Target, a transglutaminase domain-containing protein from Fluviicola (possibly just one domain of it): MIDFELTSNDPYSVAFREAGISSFKDACDFVAKLPYGRNTNREDFGLVLSEKKGTCSSKHALLASLALENGYPEVELIAGIFLMNGETHLKLIDFFKDKAYQNIPECHCYLRLKGERFDFTDLSDSLEKIAPKLVREQRIDPNQVSDWKIMIHKHYLQGWLNRNPQFHITLDELWSDREAAISLLSE

Starting design, a 65-residue minibinder: QEEDTVTEEEFFEMLLDLMFDDEDSEESLRRLIWLMRNSNLSDEAKEWLRMFMKHRGIDEDDYLQ

Predicted structure:
Amino acid sequence: MIDFELTSNDPYSVAFREAGISSFKDACDFVAKLPYGRNTNREDFGLVLSEKKGTCSSKHALLASLALENGYPEVELIAGIFLMNGETHLKLIDFFKDKAYQNIPECHCYLRLKGERFDFTDLSDSLEKIAPKLVREQRIDPNQVSDWKIMIHKHYLQGWLNRNPQFHITLDELWSDREAAISLLSE
Amino acid sequence: QEEDTVTEEEFFEMLLDLMFDDEDSEESLRRLIWLMRNSNLSDEAKEWLRMFMKHRGIDEDDYLQ
């Protein structure tokens, strides 16, 4: 990942410096070390720092916003859809054993710089497992990690279910199963 | 006519392609809006296009002939 000094007087840059973090690379490493968890407000990325947790969405929206504050728009925020299963995440090996489907298309957020992908969700290198399973990618703005990302994800899932009527499951039921799978990935 | 018939699956795929396009295609959007108004697509299918237009700040009336 590109490195630069956090010199902006904008809010995220100030918040990181007040936490003793003065470079973008150190900010990425710090955020990657935070536990996975949903913040109390999806629209406030500063909660990643104050609540000391975040999701792939909130962690990467925070880092992308930080890069923008410091004049590095080439650090792209990406929403990617990949085919999630036990091959991408070992904790899901048994999850699919009683399902009519063998994977769930999942929307993951990460950073991209000059075509290279970087994932600061946690300390694991999950991109090695995820990248071969990607089916769609979109550059998004940080303010699109909530409503917009959910809409494109659910639209993809509805189309996927329409192509697979043998699954006999509604979008709402699949979303509930997806939530259970994500919960298994959380500590 | 046959040119004016679209399956629900085809409509969903056209909208998916538009959602993931970095640059909105005016032609594709105009076609989807025409289909929403002039075909027997389900209310659910039409609502997906309306949600997309709302998120993009698109006024459907700007794309009518």
């Amino acid at each position: 990942m590109i490195d630069f000094e956090l010199t902006s007087n904008d809010p995220y840059s100030v918040a990181f410096r007040e936490a003793g973090i003065s470079s973008f690379k150190d900010a990425c490493d710090f955020v990657a070390k935070l536990p996975y968890g949903r913040n109390t407000n999806r629209e406030d990325f500063g909660l990643v720092l104050s609540e000391k947790k975040g999701t792939c969405s909130s962690k990467h929206a925070l880092l992308a916003s930080l890069a923008l504050e410091n004049g590095y728009p080439e650090v792209e925020l990406i929403a990617g859809i990949f085919l999630m299963n036990g091959e991408t995440h070992l904790k899901l090996i048994d999850f699919f054993k009683d399902k009519a489907y063998q994977n769930i298309p999942e929307c993951h957020c990460y950073l991209r710089l000059k075509g290279e992908r970087f994932d600061f969700t946690d300390l694991s290198d999950s991109l090695e497992k995820i990248a071969p399973k990607l089916v769609r990618e979109q550059r998004i703005d940080p303010n699109q990690v909530s409503d917009w990302k959910i809409m494109i994800h659910k639209h993809y899932l509805q189309g996927w279910l329409n192509r697979n009527p043998q699954f006999h499951i509604t979008l709402d039921e699949l979303w509930s199963d997806r939530e259970a799978a994500i919960s298994l990935l959380s500590e | 006519q046959e040119e004016d018939t679209v399956t629900e699956e085809e409509f969903f795929e056209m909208l998916l392609d538009l959602m993931f396009d970095d640059e909105d295609s005016e032609e594709s959007l105009r076609r989807l809006i025409w289909l929403m108004r002039n075909s027997n697509l389900s209310d659910e299918a039409k609502e997906w296009l309306r949600m997309f237009m709302k998120h993009r700040g698109i006024d459907e009336d700007d794309y009518l002939q």

The site is a helical stretch of the target, running from Asp147 to Arg163, with Leu171 nearby and an adjoining strand surface formed by Ile81 and Arg136 to Gln138. The binder's first helix lays Phe12, Leu15, Leu16 and Met19 around target His155 and puts Phe20 against the strands, while its Glu13 and Asp17 form salt bridges with target Arg163 and Arg136. Its third helix contributes Trp48, Phe52, His55 and Arg56, the last three all touching target Trp148. Every structure and outcome here is a model's prediction, plausible but untested by experiment.

The starting design is the current lead until something beats it. L16M has essentially no predicted effect on binding to the target. Binder Leu16 rests on target Arg136, His155 and Tyr156, with a backbone hydrogen bond to His155. Methionine keeps only the packing on His155 and Tyr156, but binder Phe12 picks up target Gly159 and binder Trp48 picks up Gln158. The gains may offset the losses, and Leu16 stays.

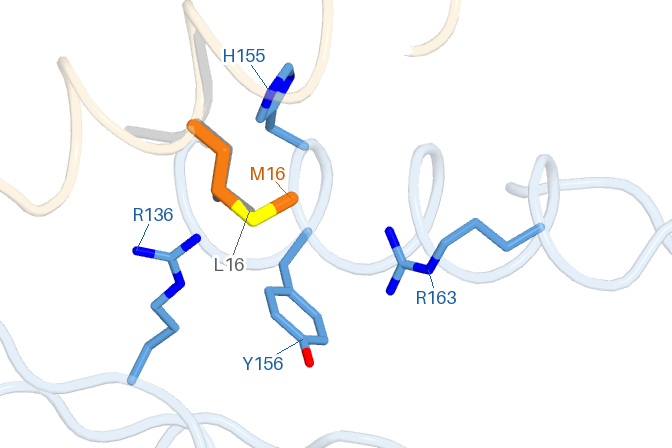
L16M beside target Arg136, His155, Tyr156 and Arg163, with the old side chain gray, the new one orange and target residues blue. Dashes in these pictures mark polar contacts in a single prediction; some don't hold up in repeat predictions, and the text doesn't count them.

With M51F, predicted binding deteriorates relative to the current lead. Binder Met51, in the third helix, only grazes target Met151, and the variant has no reliable docked arrangement. A rigid ring may fit poorly where a flexible chain sat, but there are no contacts to check that against.

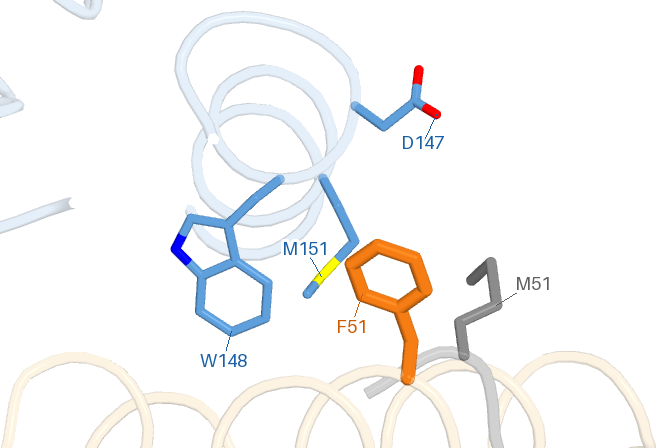
M51F with target Asp147, Trp148 and Met151.

E9R comes out as a neutral change in the model. Binder Glu9, in the first helix, brushes target Asn162 and Arg163, and arginine makes no lasting contact at all. Since even reversing the charge matters so little, this position is probably peripheral. Glu9 is kept.

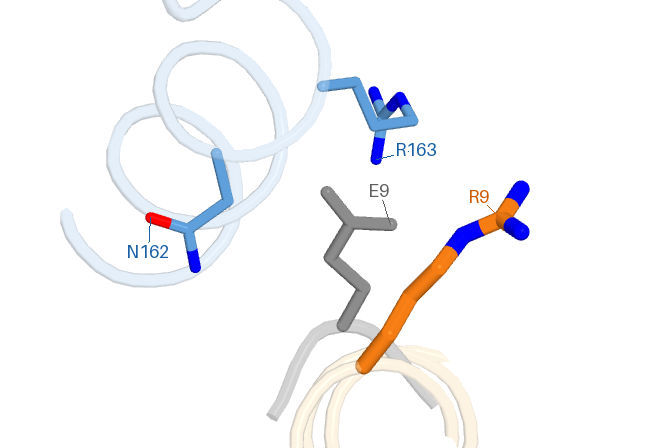
E9R with target Asn162 and Arg163.

F52I is predicted to be unfavorable. Binder Phe52 packs against target Trp148, and with isoleucine the model cannot place the binder with confidence. Isoleucine is still hydrophobic, but it offers the indole no flat face, and its beta branch suits a helix less well.

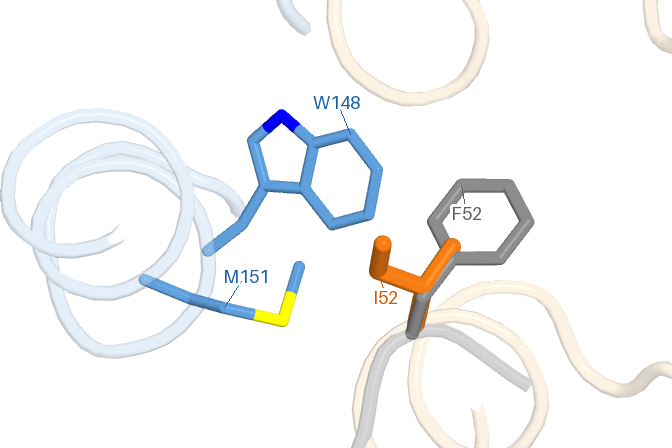
F52I, laid onto the earlier design's pose, with target Trp148 and Met151.

At the next step, F52W, computed binding weakens. Tryptophan keeps the contact with target Trp148 and also reaches Met151, while binder Met19 loses its own hold on Met151. The larger ring may be crowding a neighbor more than adding useful surface.

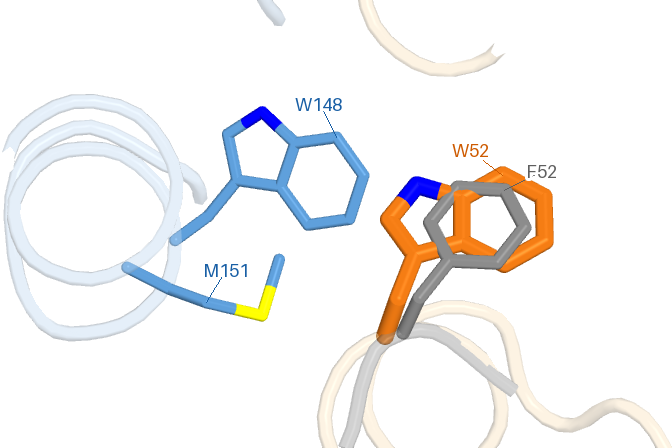
F52W with target Trp148 and Met151.

M19F is a predicted setback. Binder Met19 makes a backbone hydrogen bond with target Gln138 and lies across Met151, Ile152 and His155. Phenylalanine keeps Ile152 and His155 and gains Trp148, but gives up Met151 and the hydrogen bond. This spot between the target's helix and strand seems to suit a chain that can bend.

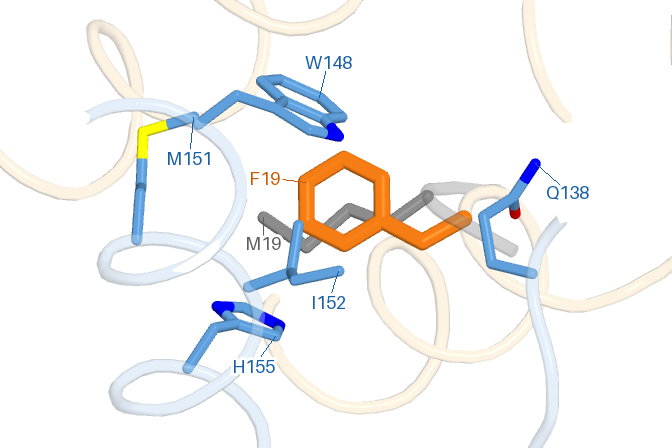
M19F with target Gln138, Trp148, Met151, Ile152 and His155.

R56H is unfavorable in the model. Both arginine and histidine touch target Trp148, but in the variant, binder Met19 and His55 both come off target Met151. Arginine's long chain and charged, flat tip are well suited to lying along an indole, and a shorter replacement may shift the surrounding packing.

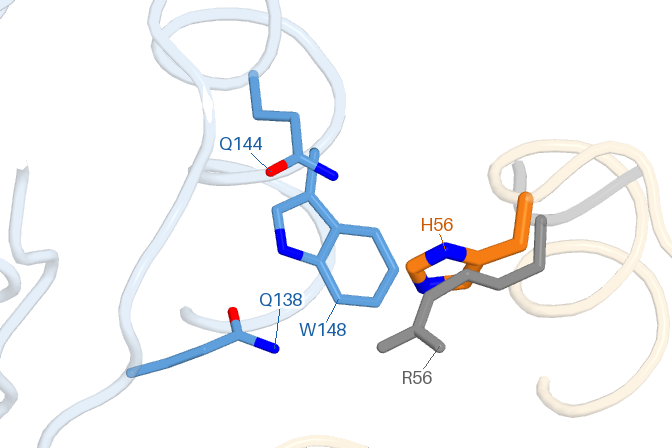
R56H with target Gln138, Gln144 and Trp148.

With F52Q, expected binding drops sharply. The ring that met target Trp148 becomes a polar amide, and no trustworthy pose emerges. The size of the loss suggests that this position needs to be hydrophobic.

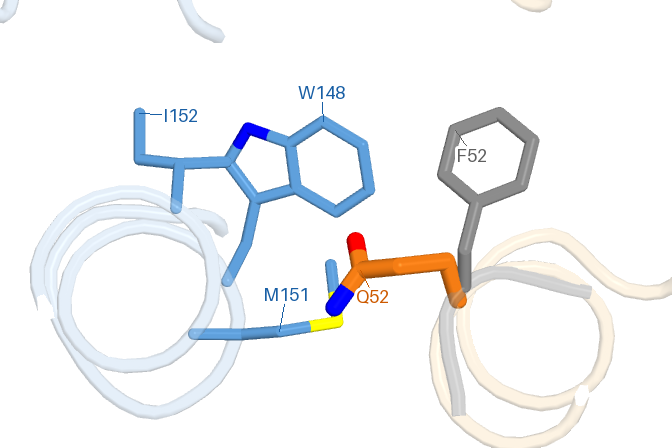
F52Q, laid onto the earlier design's pose, with target Trp148, Met151 and Ile152.

F52L amounts to a setback in the prediction. Leucine touches target Trp148 and Met151, where phenylalanine touches only Trp148, so the contacts alone don't explain it. Taken with isoleucine, tryptophan and glutamine, it suggests that Phe52 supplies an aromatic face of just the size that fits. Phe52 stays.

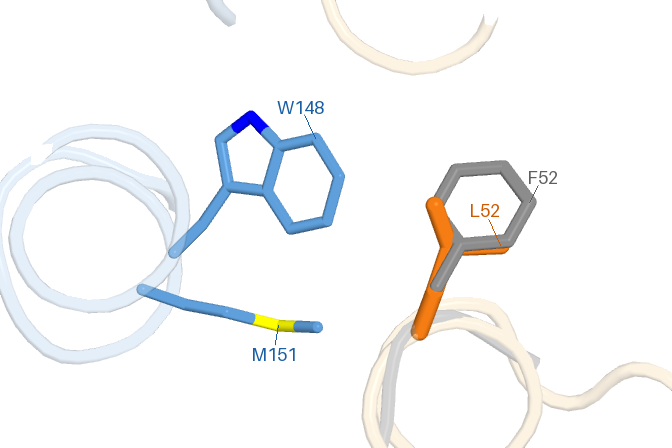
F52L with target Trp148 and Met151.

R56Y is computed to be unfavorable. Arginine's contact with target Trp148 gives way to a complex too uncertain to interpret. Neither ring tried here replaces Arg56, which points to its flexible reach, its charge, or both.

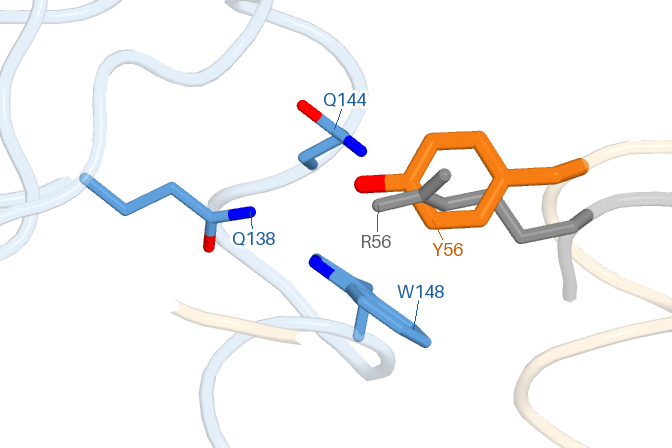
R56Y with target Gln138, Gln144 and Trp148.

With H55F, predicted binding improves. Histidine and phenylalanine meet the same target residues, Asp147, Trp148 and Met151, so the difference probably lies in the quality of the packing. Trp148 and Met151 form a greasy patch, and a nonpolar ring can cover it without burying polar nitrogens. This variant becomes the current lead.

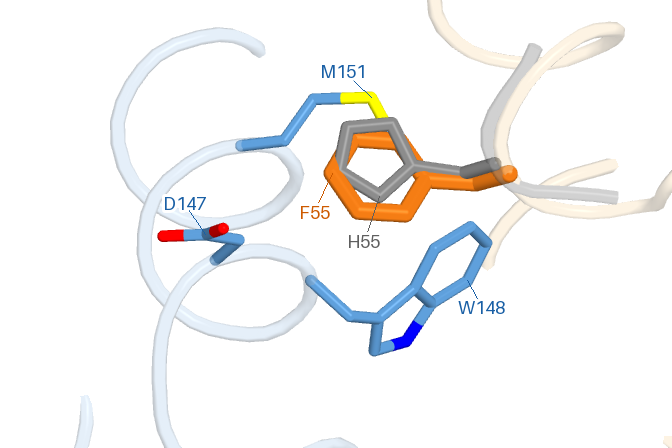
H55F with target Asp147, Trp148 and Met151.

F20W, added on top of H55F, is an improvement in the model. The binder's new indole sits on the same target residues as Phe20 did: Ile81, Arg136, Glu137, Gln138 and Ile152. Elsewhere, binder Phe12 loses its backbone hydrogen bond to target His155, and binder Leu16 slips off Arg136. Fuller coverage of this broad patch presumably outweighs those losses. The current lead is now F20W/H55F.

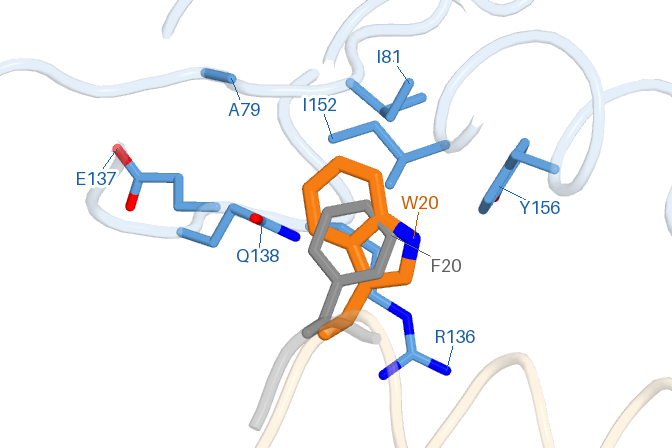
F20W with target Ala79, Ile81, Arg136, Glu137, Gln138, Ile152 and Tyr156.

F55A is unfavorable by prediction. Alanine still touches target Trp148 and Met151 but no longer reaches Asp147. Binder Trp48 also loses a contact it has with Met151 in the current lead, though Leu16 regains Arg136. A methyl group covers far less than a ring, which fits the idea that position 55 needs bulk as well as nonpolar character. Phe55 is retained.

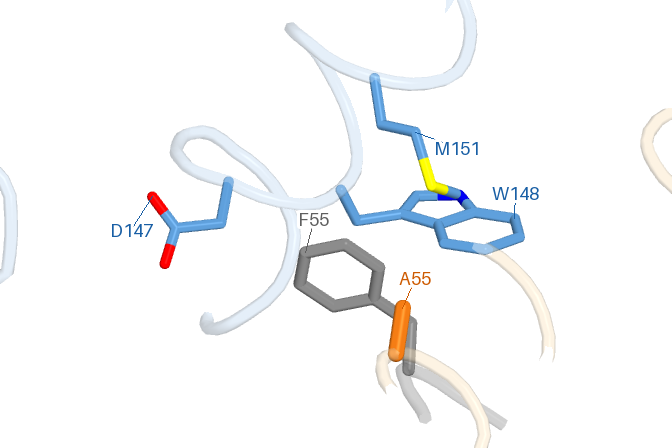
F55A with target Asp147, Trp148 and Met151.

With W20Y, modelled binding falls far below that of the current lead. Tyrosine holds on to target Arg136, Glu137 and Gln138 but loses Ile81 and Ile152, and binder Leu16 returning to Arg136 does not make up for it. Both phenylalanine and tryptophan reach those isoleucines, so the hydroxyl may be what keeps this ring off the hydrophobic part of the patch. Trp20 stays.

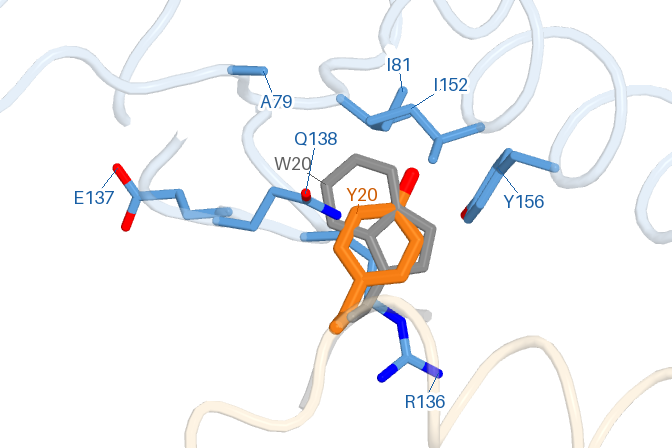
W20Y with target Ala79, Ile81, Arg136, Glu137, Gln138, Ile152 and Tyr156.

F12H works out as a predicted improvement. In the current lead, binder Phe12 simply packs on target His155, Gln158 and Gly159. Histidine keeps all of that and adds hydrogen bonds to the backbone of His155 and Gly159, plus another to His155, while binder Leu16 recovers its contact with Arg136. Glycine leaves the target's backbone accessible, so a ring that can both pack and hydrogen bond plausibly suits this spot. The mutation is carried forward.

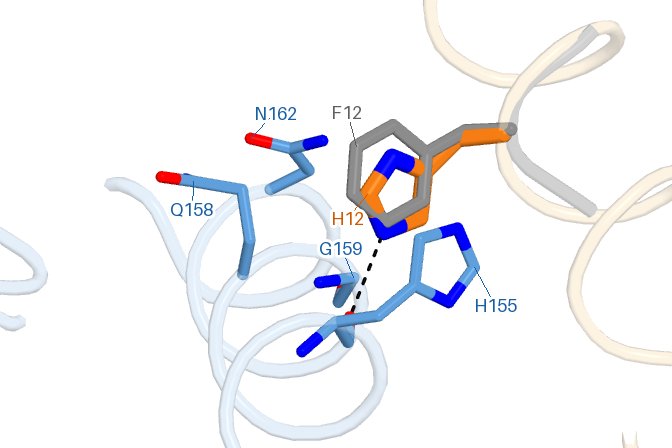
F12H with target His155, Gln158, Gly159 and Asn162.

The best design overall is F12H/F20W/H55F, which has a confidently modelled interface and is predicted to bind far better than the start.

Its sequence is: QEEDTVTEEEFHEMLLDLMWDDEDSEESLRRLIWLMRNSNLSDEAKEWLRMFMKFRGIDEDDYLQ

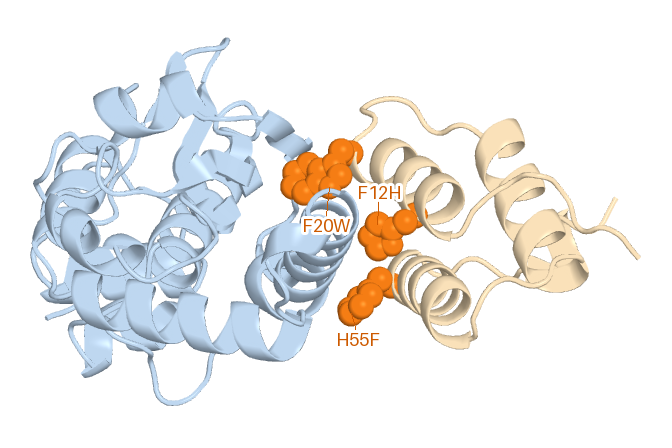
The final complex, with the target pale blue, the binder pale orange and the side chains that differ from the start as orange spheres.

For this target, the predictions favor matching each ring to its patch. Binder position 20 does best with tryptophan, spanning the target's strands and both Ile81 and Ile152. Around target Trp148 and Met151, they favor phenylalanine at binder positions 52 and 55, with arginine at 56. Position 12 prefers histidine, which has hydrogen-bond partners at target His155 and Gly159. Position 19 prefers methionine to phenylalanine, position 16 takes leucine or methionine, and position 9 seems to matter little. Binder Leu15, Trp48 and the salt bridges from Glu13 and Asp17 are present in both the starting and final interfaces, but no step tests them.

The predictions argue most strongly against tyrosine at 20 and glutamine at 52. They also disfavor aliphatic or larger side chains at 52, alanine at 55, and the rings tried at 19, 51 and 56. Touching more target residues is no guarantee of a gain here, and what seems to count is whether size and polarity fit the surface underneath.